Designing a Nanobody Against a DUF5615 Domain-Containing Protein

The target is a DUF5615 domain-containing protein from a Chloroflexota bacterium, and the sequence used may be a single domain of it. The binder is a nanobody, numbered sequentially along its chain. Every structure and every binding outcome below is the output of a computer model; nothing here was measured in a laboratory.

Target: MAAARLLLDAHIPKAVGEGLSRLGVAAVSVADWRGGDLRAADDATLLHAAAAEALVLVTFDLRTIPVLLKEWAETGQRHAGVVLVDDRTLRSGDVGPLVRALAGLVADVSADWTDRVVFLRKADPT

Starting nanobody: QVQLVESGGGLVQAGDSLRVSCAGSGFDFRYFLMGWFRQAPGKEREFVASIFLKALEFYADSVRGRFTISRDNAESMMYLQMNSLKPEDTAVYYCAAQRDFYRRRGFLEQADYWGQGTQVTVSS

The predicted pose of the binder on its target:
């Protein structure tokens, strides 16, 4: 299986994407993706666009995105994966911790991300 | 170590209600997809219901409207309220926990942890 490619919610600092790139993880921010065209898009539009490009959406939205994911599961719509972040676990400004957690999560290149939804965990201590 | 322990099974008559419970330990209950499966003698284990977060509930068509899943993350408990029970609901009911959330086809194959099961028998 190919390694996951990440689409980072616009609220995630650009430094996170830059840190992931330095670790060899393909990531792009919604703020910059397609020249920023989707920066103000609603969550349904963002989820559709990520699915169409086989990108794993990384988001702090625990209200709207999960409701859409339930609707998609019930109607048979497919997506390329979603990582949910609870800000009680990792804050959007926690650049180093976010980079480490996301890199660790996607390191398993054998994982099938199709329709996968997961909460991001802090990286294991090293 | 992760443990899931079911309780509350028993023998009831058709039309009765019964509540089964699942106690979880050894993991952070908040971040798991929790679910109920059941297996009747001679049949494959089948999905019954699952719950993600506090209120994102999924049900098999055969139980929708009769069964209600819920969870109490503070007490690490999940519940299945079974109303209007039918003889075809007779099965061993299993609690399951999964770190990832997948589309409902194949949830059984994706569960990370399983309980031992509790028998529910519905007589006519």
């Amino acid at each position: 299986m190919a390694a996951a490619r990440l689409l980072l919610d616009a609220h995630i600092p650009k430094a996170v994407g830059e840190g992931l790139s330095r670790l060899g993880v393909a990531a792009v921010s919604v703020a910059d993706w397609r020249g920023g065209d989707l920066r103000a898009a609603d969550d349904a539009t963002l989820l559709h666009a990520a699915a169409a490009e086989a990108l794993v959406l990384v988001t702090f939205d625990l209200r709207t995105i999960p409701v859409l994911l339930k609707e998609w599961a019930e109607t048979g719509q497919r997506h390329a994966g979603v990582v949910l972040v609870d800000d009680r676990t990792l804050r959007s400004g926690d650049v180093g911790p976010l980079v480490r957690a996301l890199a660790g999560l996607v390191a398993d290149v054998s994982a099938d991300w199709t329709d996968r939804v997961v909460f991001l965990r802090k990286a294991d201590p090293t | 170590q992760v443990q899931l322990v079911e309780s509350g099974g028993g023998l009831v008559q058709a039309g009765d209600s019964l509540r089964v419970s699942c106690a979880g330990s050894g993991f952070d209950f908040r971040y798991f997809l929790m679910g109920w499966f059941r297996q009747a003698p001679g049949k494959e284990r089948e999905f019954v219901a699952s719950i993600f977060l506090k209120a994102l509930e999924f049900y098999a068509d055969s139980v929708r409207g009769r069964f209600t899943i819920s969870r109490d993350n503070a007490e690490s408990m999940m519940y299945l309220q079974m109303n209007s029970l039918k003889p075809e609901d007779t099965a061993v009911y299993y609690c399951a926990a999964q770190r990832d959330f997948y589309r409902r086809r194949g949830f059984l194959e994706q569960a990370d942890y399983w309980g031992q099961g509790t028998q529910v028998t519905v007589s006519s």

The site on the target has three parts. A helix offers Pro66, Val67, Lys70 and Ala73: a greasy patch with a positive charge beside it. A strand runs through Arg116, Val117, Val118 and Phe119, mostly hydrophobic, with Leu84 on a neighboring strand. Loops at the edge add Asp86, Arg88, Asp115 and Arg121, so charge surrounds a greasy center.

The starting nanobody meets this site with three loops. In CDR1, Arg30 lies near the target's Arg88, and Tyr31 touches Asp86 and Phe119. In CDR2, Phe52 covers Leu84, Val117 and Phe119, while Leu53, Leu56, Glu57 and Phe58 face the helix. In CDR3, Arg99 sits by Arg121, Asp100 pairs with Arg116, and Phe101 lies on Val117. Each design below changes the incumbent, meaning the best design so far.

1. The first design carries the mutations Tyr31His, Leu53Ser and Leu56Val. Computed binding goes down sharply, and the starting nanobody remains the incumbent. Before the change, Tyr31 hydrogen-bonds to Asp86 and Thr89, Leu53 covers Pro66 and Phe119, and Leu56 rests on Pro66 and Lys70. Afterward the model cannot place the binder reliably, so no new contacts can be read. A likely contributor is Leu53Ser, which puts a small polar side chain against a greasy patch, though the three mutations are not separated.

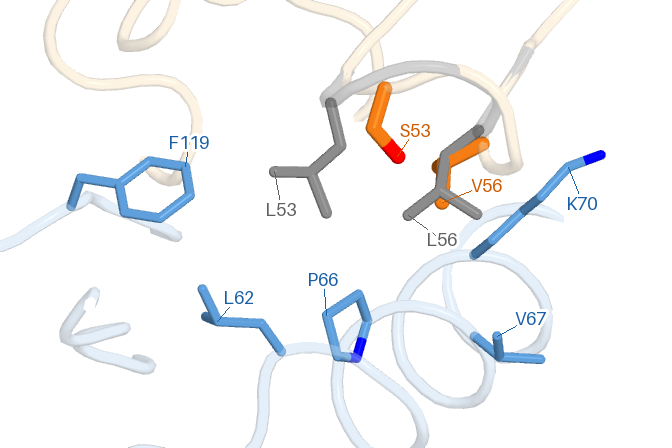
Leu53Ser and Leu56Val laid onto the earlier design's pose, with the old side chains in gray, the new ones in orange and target residues including Pro66, Lys70 and Phe119 in blue. These views use one predicted model apiece and draw its polar contacts as dashes; a bond that most other predictions lack is treated as absent in the text.

2. The next design combines Leu53Ile, Glu57Asp and Asp100Glu. Computed binding goes up by a large margin, and all three mutations carry forward in the new incumbent. In CDR2, residue 57 keeps its backbone hydrogen bond to Lys70, and the new Asp57 adds a salt bridge to that lysine. In CDR3, Glu100 keeps the salt bridge with Arg116 and now lies against it as well. Ile53 still covers Pro66 but loses Phe119. The added charge pairing at Lys70 probably helps, but the gain belongs to the set.

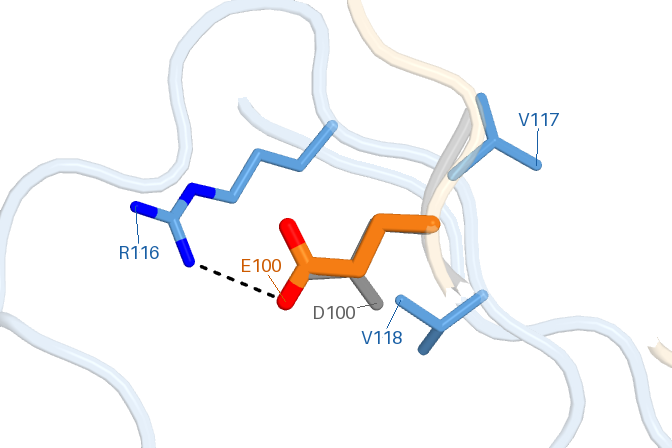
Asp100Glu in CDR3, near Arg116, Val117 and Val118 of the target.

3. Now Ala55Leu in CDR2 is paired with Tyr102Glu in CDR3. The result is a drop in computed binding, and the incumbent stays. Leu55 still touches the target's Val67 but no longer Pro66, so the larger side chain gains no contact. Glu102 remains against Arg116, as Tyr102 was. Nearby, Tyr31 gives up Asp86 and turns to Arg121. Losing the broad aromatic ring at 102 may be part of the cost; the pair cannot be untangled.

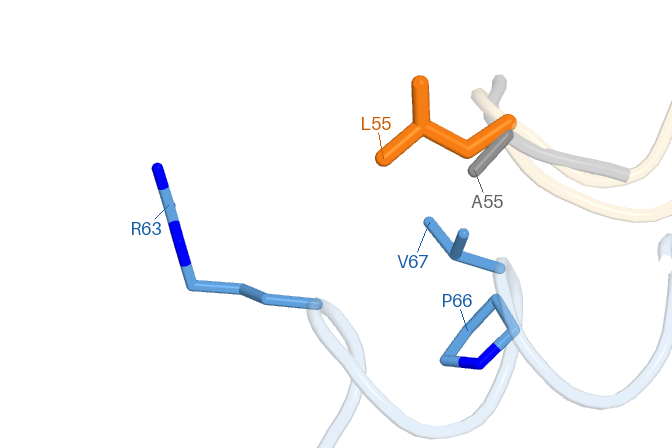
Ala55Leu in CDR2, beside Arg63, Pro66 and Val67 of the target.

4. This design joins Phe52Val, Ala55Leu and Asp57Glu, all in CDR2. Computed binding falls steeply, and the incumbent is unchanged. Phe52 had covered Val117 and Phe119, Ala55 had touched Pro66 and Val67, and Asp57 had paired with Lys70. With the mutations, the model finds no dependable arrangement. Val52 is greasy but much smaller than phenylalanine, so it may leave the strand poorly covered.

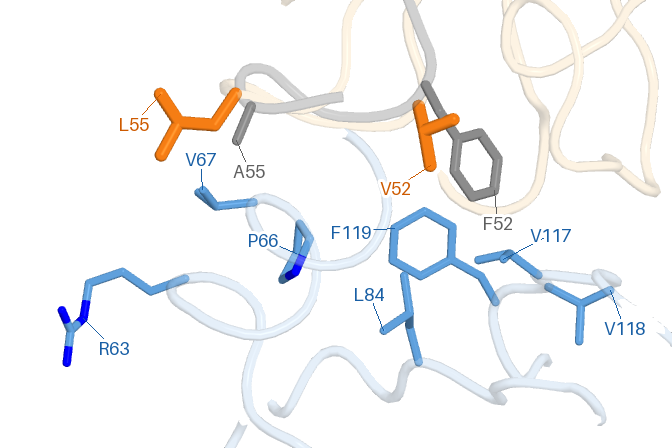
Phe52Val and Ala55Leu in CDR2, facing Pro66, Val67, Val117 and Phe119 of the target.

5. Here the mutations are Arg30Gln, Phe52Glu and Phe101Tyr, one in each loop. Computed binding takes a large loss, so the incumbent holds its place. Arg30 had sat near the like-charged Arg88, while Phe52 and Phe101 both lay on Val117. None of these positions can be placed with confidence afterward. The plainest suspect is Glu52, a negative charge set where the target offers valine and phenylalanine.

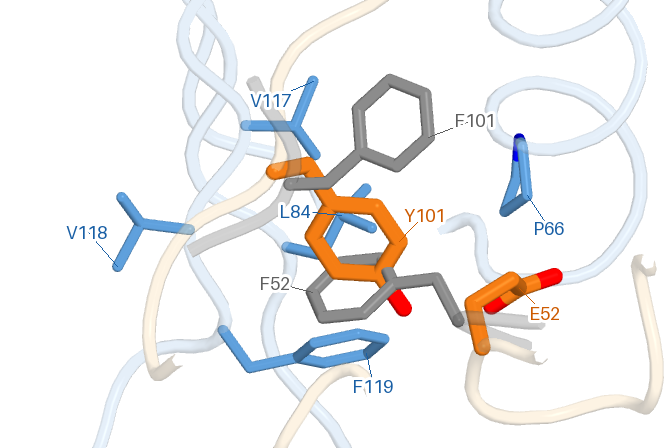
Phe52Glu and Phe101Tyr, near Leu84, Val117, Val118 and Phe119 of the target.

6. Two neighbors in CDR1 change together: Arg30Glu and Tyr31His. Computed binding improves, and both mutations enter the new incumbent. Arg30 had faced the target's Arg88 with the same charge; Glu30 forms a salt bridge with it, although it also lies near the negative Asp86. His31 keeps the hydrogen bond to Asp86 and the contact with Phe119, but gives up Thr89. Swapping repulsion for attraction at Arg88 is a reasonable explanation, though the pair shares the credit. Tyr31His also appeared in the first design, in different company.

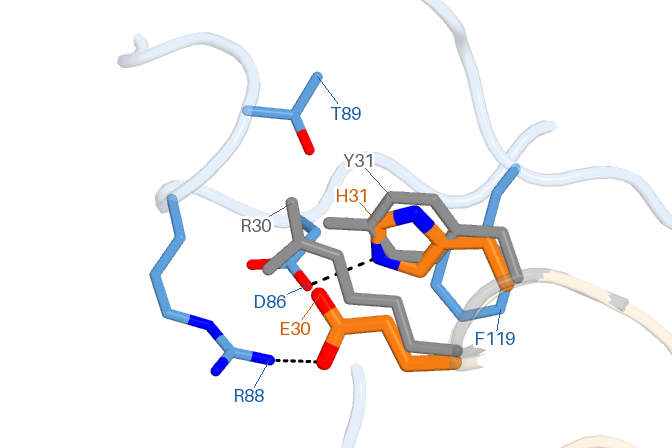
Arg30Glu and Tyr31His in CDR1, near Asp86, Arg88, Thr89 and Phe119 of the target.

7. The mutations are Phe52Leu in CDR2 and Arg99Asn in CDR3. Computed binding is lower, and the incumbent stands. Leu52 still covers Val117 and Phe119. Asn99 replaces an arginine that crowded the target's Arg121 with like charge, and it hydrogen-bonds to that residue but no longer lies against it. Tyr102 also loses Arg116. The smaller side chains may simply cover less of the target, and the new hydrogen bond does not make up the difference.

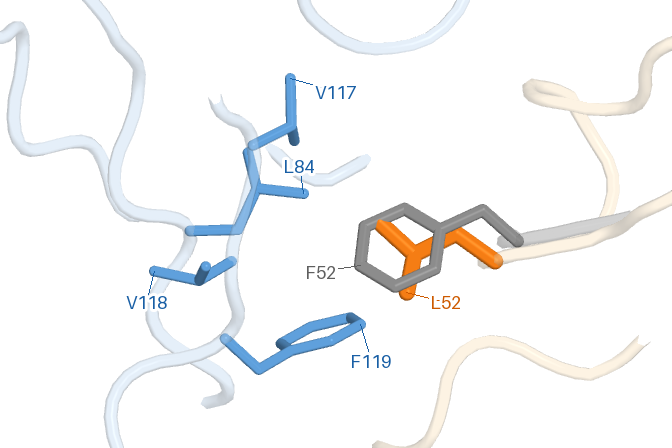
Phe52Leu in CDR2, near Leu84, Val117, Val118 and Phe119 of the target.

8. Phe52Asn, Phe101Gln and Arg103Lys come together. Computed binding drops heavily, leaving the incumbent in place. Phe52 and Phe101 had both covered Val117, and residue 103 had paired backbone to backbone with Asp115. The model gives no trustworthy pose for the new version. Arg103Lys keeps its positive charge, so suspicion falls more on the two polar side chains that replace aromatic ones over a greasy strand.

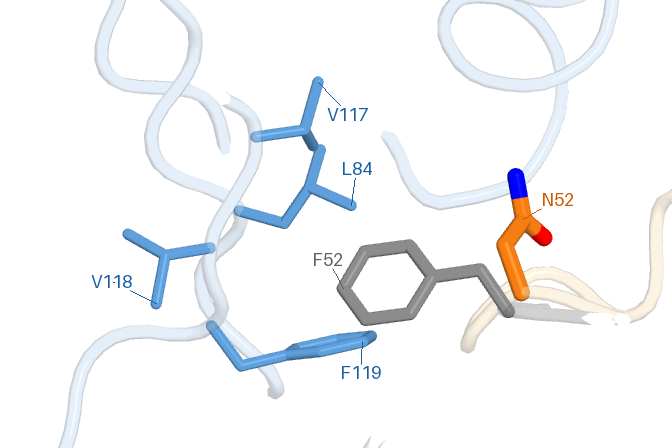
Phe52Asn laid onto the earlier design's pose, near Leu84, Val117, Val118 and Phe119 of the target.

9. This design makes Glu30Asp in CDR1 and Asp57Thr in CDR2. Computed binding declines, and the incumbent remains. Asp30 keeps the salt bridge to Arg88 and is no longer listed near Asp86. Thr57 keeps the backbone hydrogen bond to Lys70 and adds another hydrogen bond, but it has no charge with which to form the former salt bridge. That lost charge pair is a plausible cause, not an isolated one.

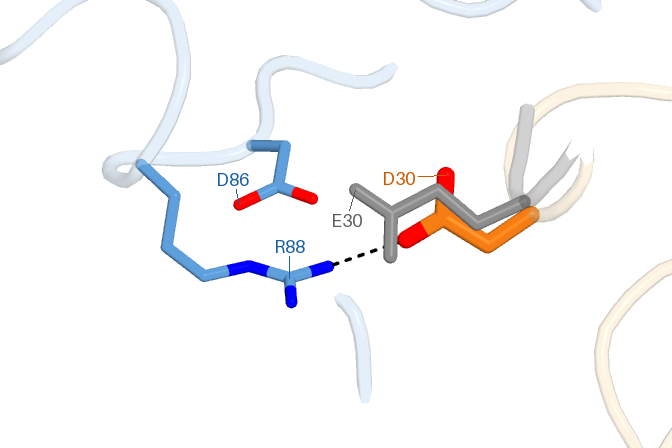
Glu30Asp in CDR1, near Asp86 and Arg88 of the target.

10. Glu30Trp is combined with Phe58Asp. Computed binding suffers a large fall, and the incumbent is kept. Trp30 lies on Arg88 but cannot form a salt bridge with it. Phe58 had covered Lys70, Ala73 and Glu74 on the helix, whereas Asp58 holds no lasting contact there. Leu56 gains Pro66, which does not rescue the design. Trading a large aromatic side chain for a small charged one probably costs coverage of the helix.

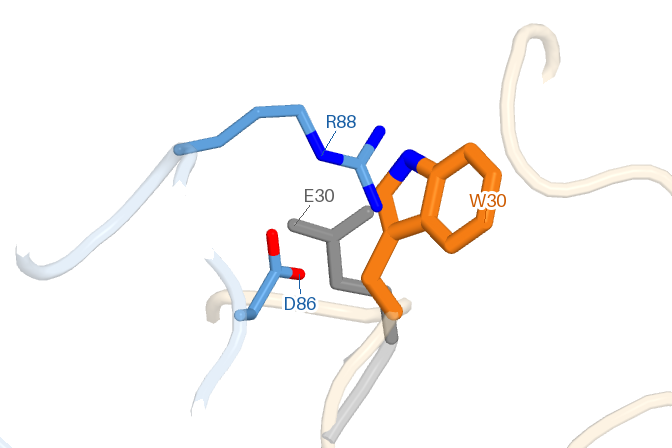
Glu30Trp in CDR1, near Asp86 and Arg88 of the target.

11. His31Thr in CDR1 joins Tyr102Glu in CDR3. Computed binding is much reduced, so the incumbent continues. His31 had hydrogen-bonded to Asp86 and lain against Phe119, while Tyr102 had covered Arg116. The model offers no reliable placement for either replacement. Both mutations remove an aromatic ring from the interface, which may be the shared problem.

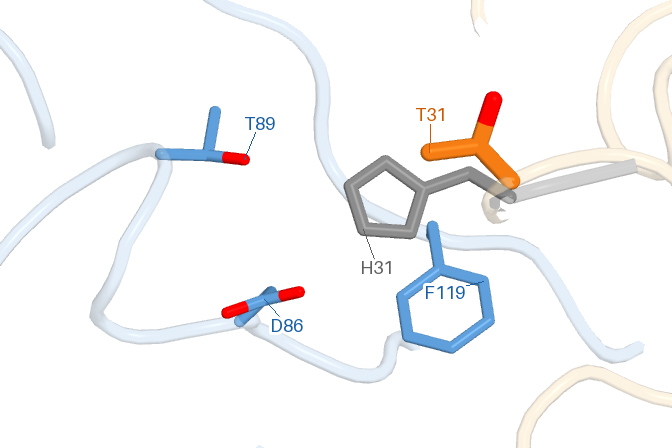
His31Thr laid onto the earlier design's pose, near Asp86, Thr89 and Phe119 of the target.

12. Two CDR3 mutations arrive together: Arg99Tyr and Phe101Met. Computed binding rises, and both are carried into a new incumbent. Arg99 had crowded the target's Arg121 with like charge. Tyr99 lies on Arg121 and Val118, and its side chain hydrogen-bonds to the backbone of Phe119. Met101 keeps both the backbone pairing and the contact with Val117. Phe52 gains Val118, while Ala55 loses Val67 and Glu100 loses Val118. Removing the like charge at 99 likely helps, though the two mutations were not tested apart.

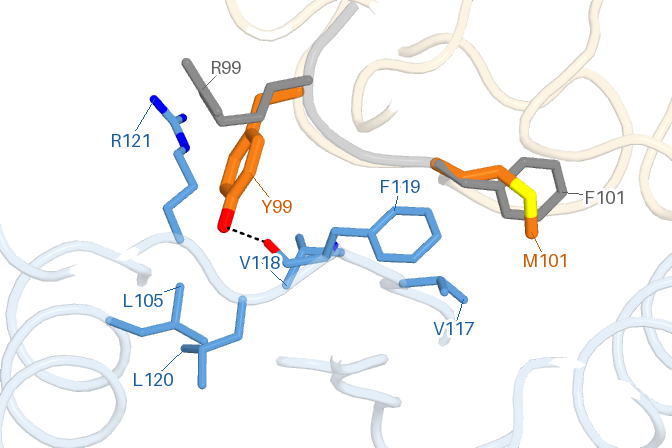
Arg99Tyr and Phe101Met in CDR3, near Val117, Val118, Phe119 and Arg121 of the target.

13. His31Asn is tried with Asp57Thr. Computed binding plunges, and the incumbent is retained. His31 had contacted Asp86 and Phe119, and Asp57 had its salt bridge with Lys70; neither replacement can be placed with confidence. Asn31 is polar but lacks an aromatic ring, and Thr57 lacks charge, so either loss could matter.

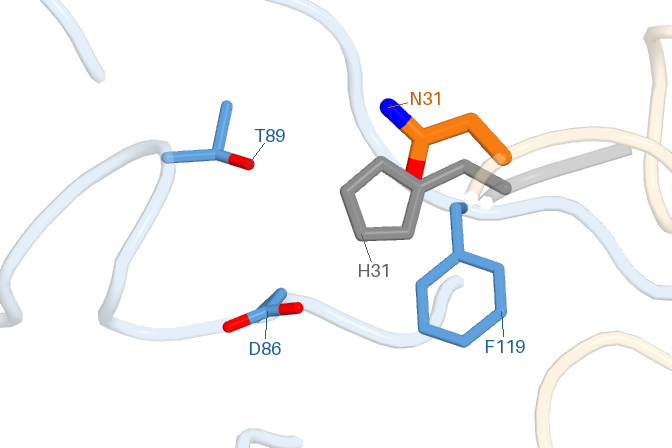
His31Asn laid onto the earlier design's pose, near Asp86, Thr89 and Phe119 of the target.

14. The mutations are Asp57Gln, Met101Ser and Arg104Phe. Computed binding is far lower, and the incumbent does not change. Asp57 had paired with Lys70, Met101 had covered Val117, and Arg104 had made only slight contact with Ala73. Afterward the pose is unreliable. Ser101 is small and polar where the strand offers a greasy valine, a probable weakness, but the other two mutations may contribute.

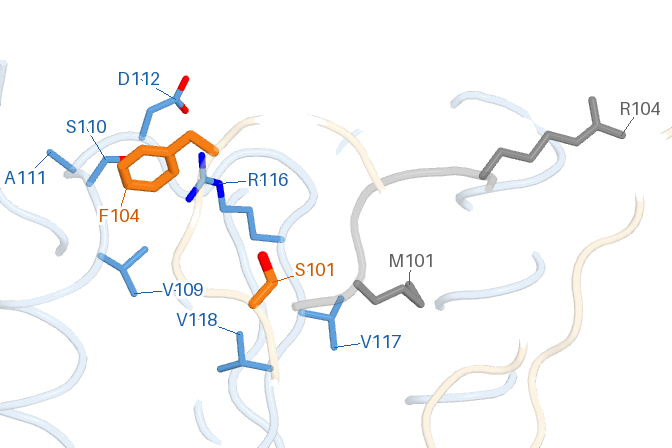
Met101Ser and Arg104Phe laid onto the earlier design's pose, near Arg116, Val117 and Val118 of the target.

15. Phe58Leu and Arg104Phe are made together. Computed binding stays essentially level, and the incumbent is kept. Leu58 holds Ala73 but loses Lys70, and Phe104 now reaches Gly76. Elsewhere Phe52 regains Leu84 and the binder's Arg64 forms a salt bridge with Glu74, while Met101 loses Val117 and residue 103 loses its backbone pairing with Asp115. Gains and losses may roughly cancel.

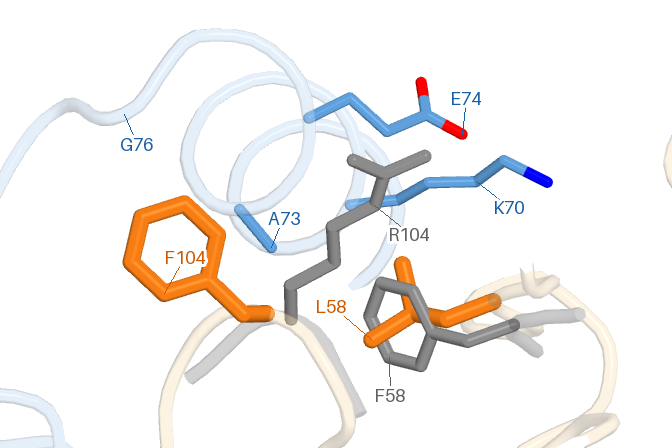
Phe58Leu and Arg104Phe, near Lys70, Ala73, Glu74 and Gly76 of the target.

16. Glu30Gln in CDR1 accompanies Met101Leu in CDR3. Computed binding hardly moves, and the incumbent stays. Gln30 loses the salt bridge to Arg88 and only grazes Asp86 and Phe119. Leu101 keeps both the backbone pairing and the contact with Val117, as might be expected of one greasy side chain replacing another. The contacts do not show why losing the salt bridge costs so little.

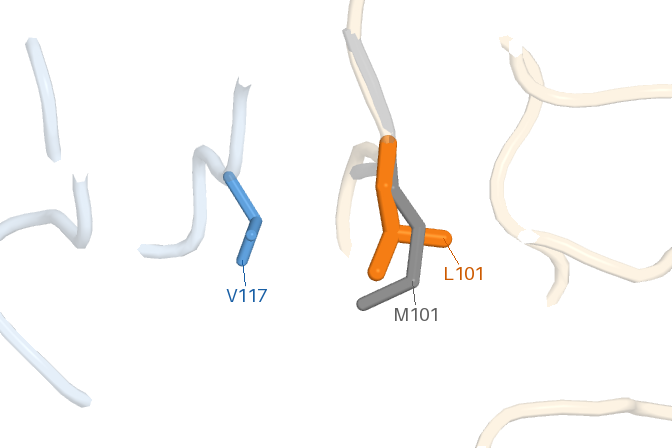
Met101Leu in CDR3, against Val117 of the target.

The best design overall is therefore the one from paragraph 12. It carries Arg30Glu, Tyr31His, Leu53Ile, Glu57Asp, Arg99Tyr, Asp100Glu and Phe101Met, its computed binding is far above that of the starting nanobody, and the model places its interface with confidence.

Final design: QVQLVESGGGLVQAGDSLRVSCAGSGFDFEHFLMGWFRQAPGKEREFVASIFIKALDFYADSVRGRFTISRDNAESMMYLQMNSLKPEDTAVYYCAAQYEMYRRRGFLEQADYWGQGTQVTVSS

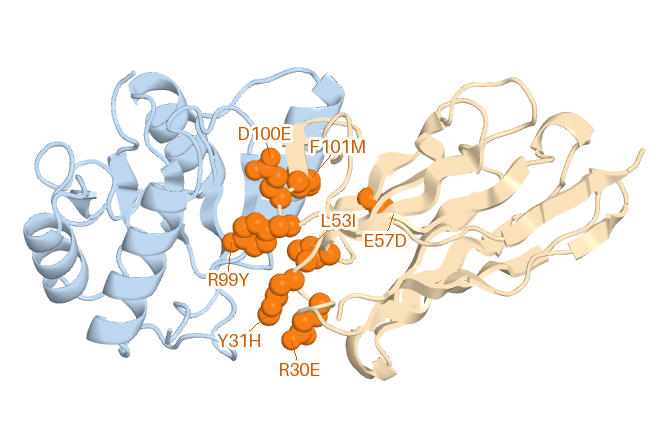
The whole final complex, with the target in pale blue, the binder in pale orange and the side chains that differ from the start as orange spheres.

What does this target want from a binder? The predictions favor a greasy center with matched charges around it. At 52, phenylalanine over Val117 and Phe119 was never bettered: valine, leucine, asparagine and glutamate all came in designs that lost ground, though always with other mutations. At 101, a greasy side chain suits Val117; methionine and leucine score alike, while designs with glutamine or serine fall far. Phe101Tyr also sat in a failing set, but beside Phe52Glu, so it remains unjudged.

Near Lys70, position 57 favors aspartate; threonine, glutamine and glutamate appeared only in weaker designs. Position 100 suits an acid facing Arg116. At 99, tyrosine is favored over an arginine that crowds Arg121. At 31, histidine does well in the later designs, while threonine and asparagine accompany large losses. Position 58 seems to need a greasy side chain toward the helix, with leucine tolerated and aspartate doubtful. Tyrosine at 102 is the safer choice over glutamate.

Position 30 calls for more caution. Glutamate suits Arg88 on charge grounds, yet glutamine did about as well in the last comparison. The general advice is to avoid polar or charged side chains over the valine and phenylalanine strand, and positive charge beside Arg88 and Arg121. Because mutations always came in groups, each lesson is a hypothesis worth testing one position at a time.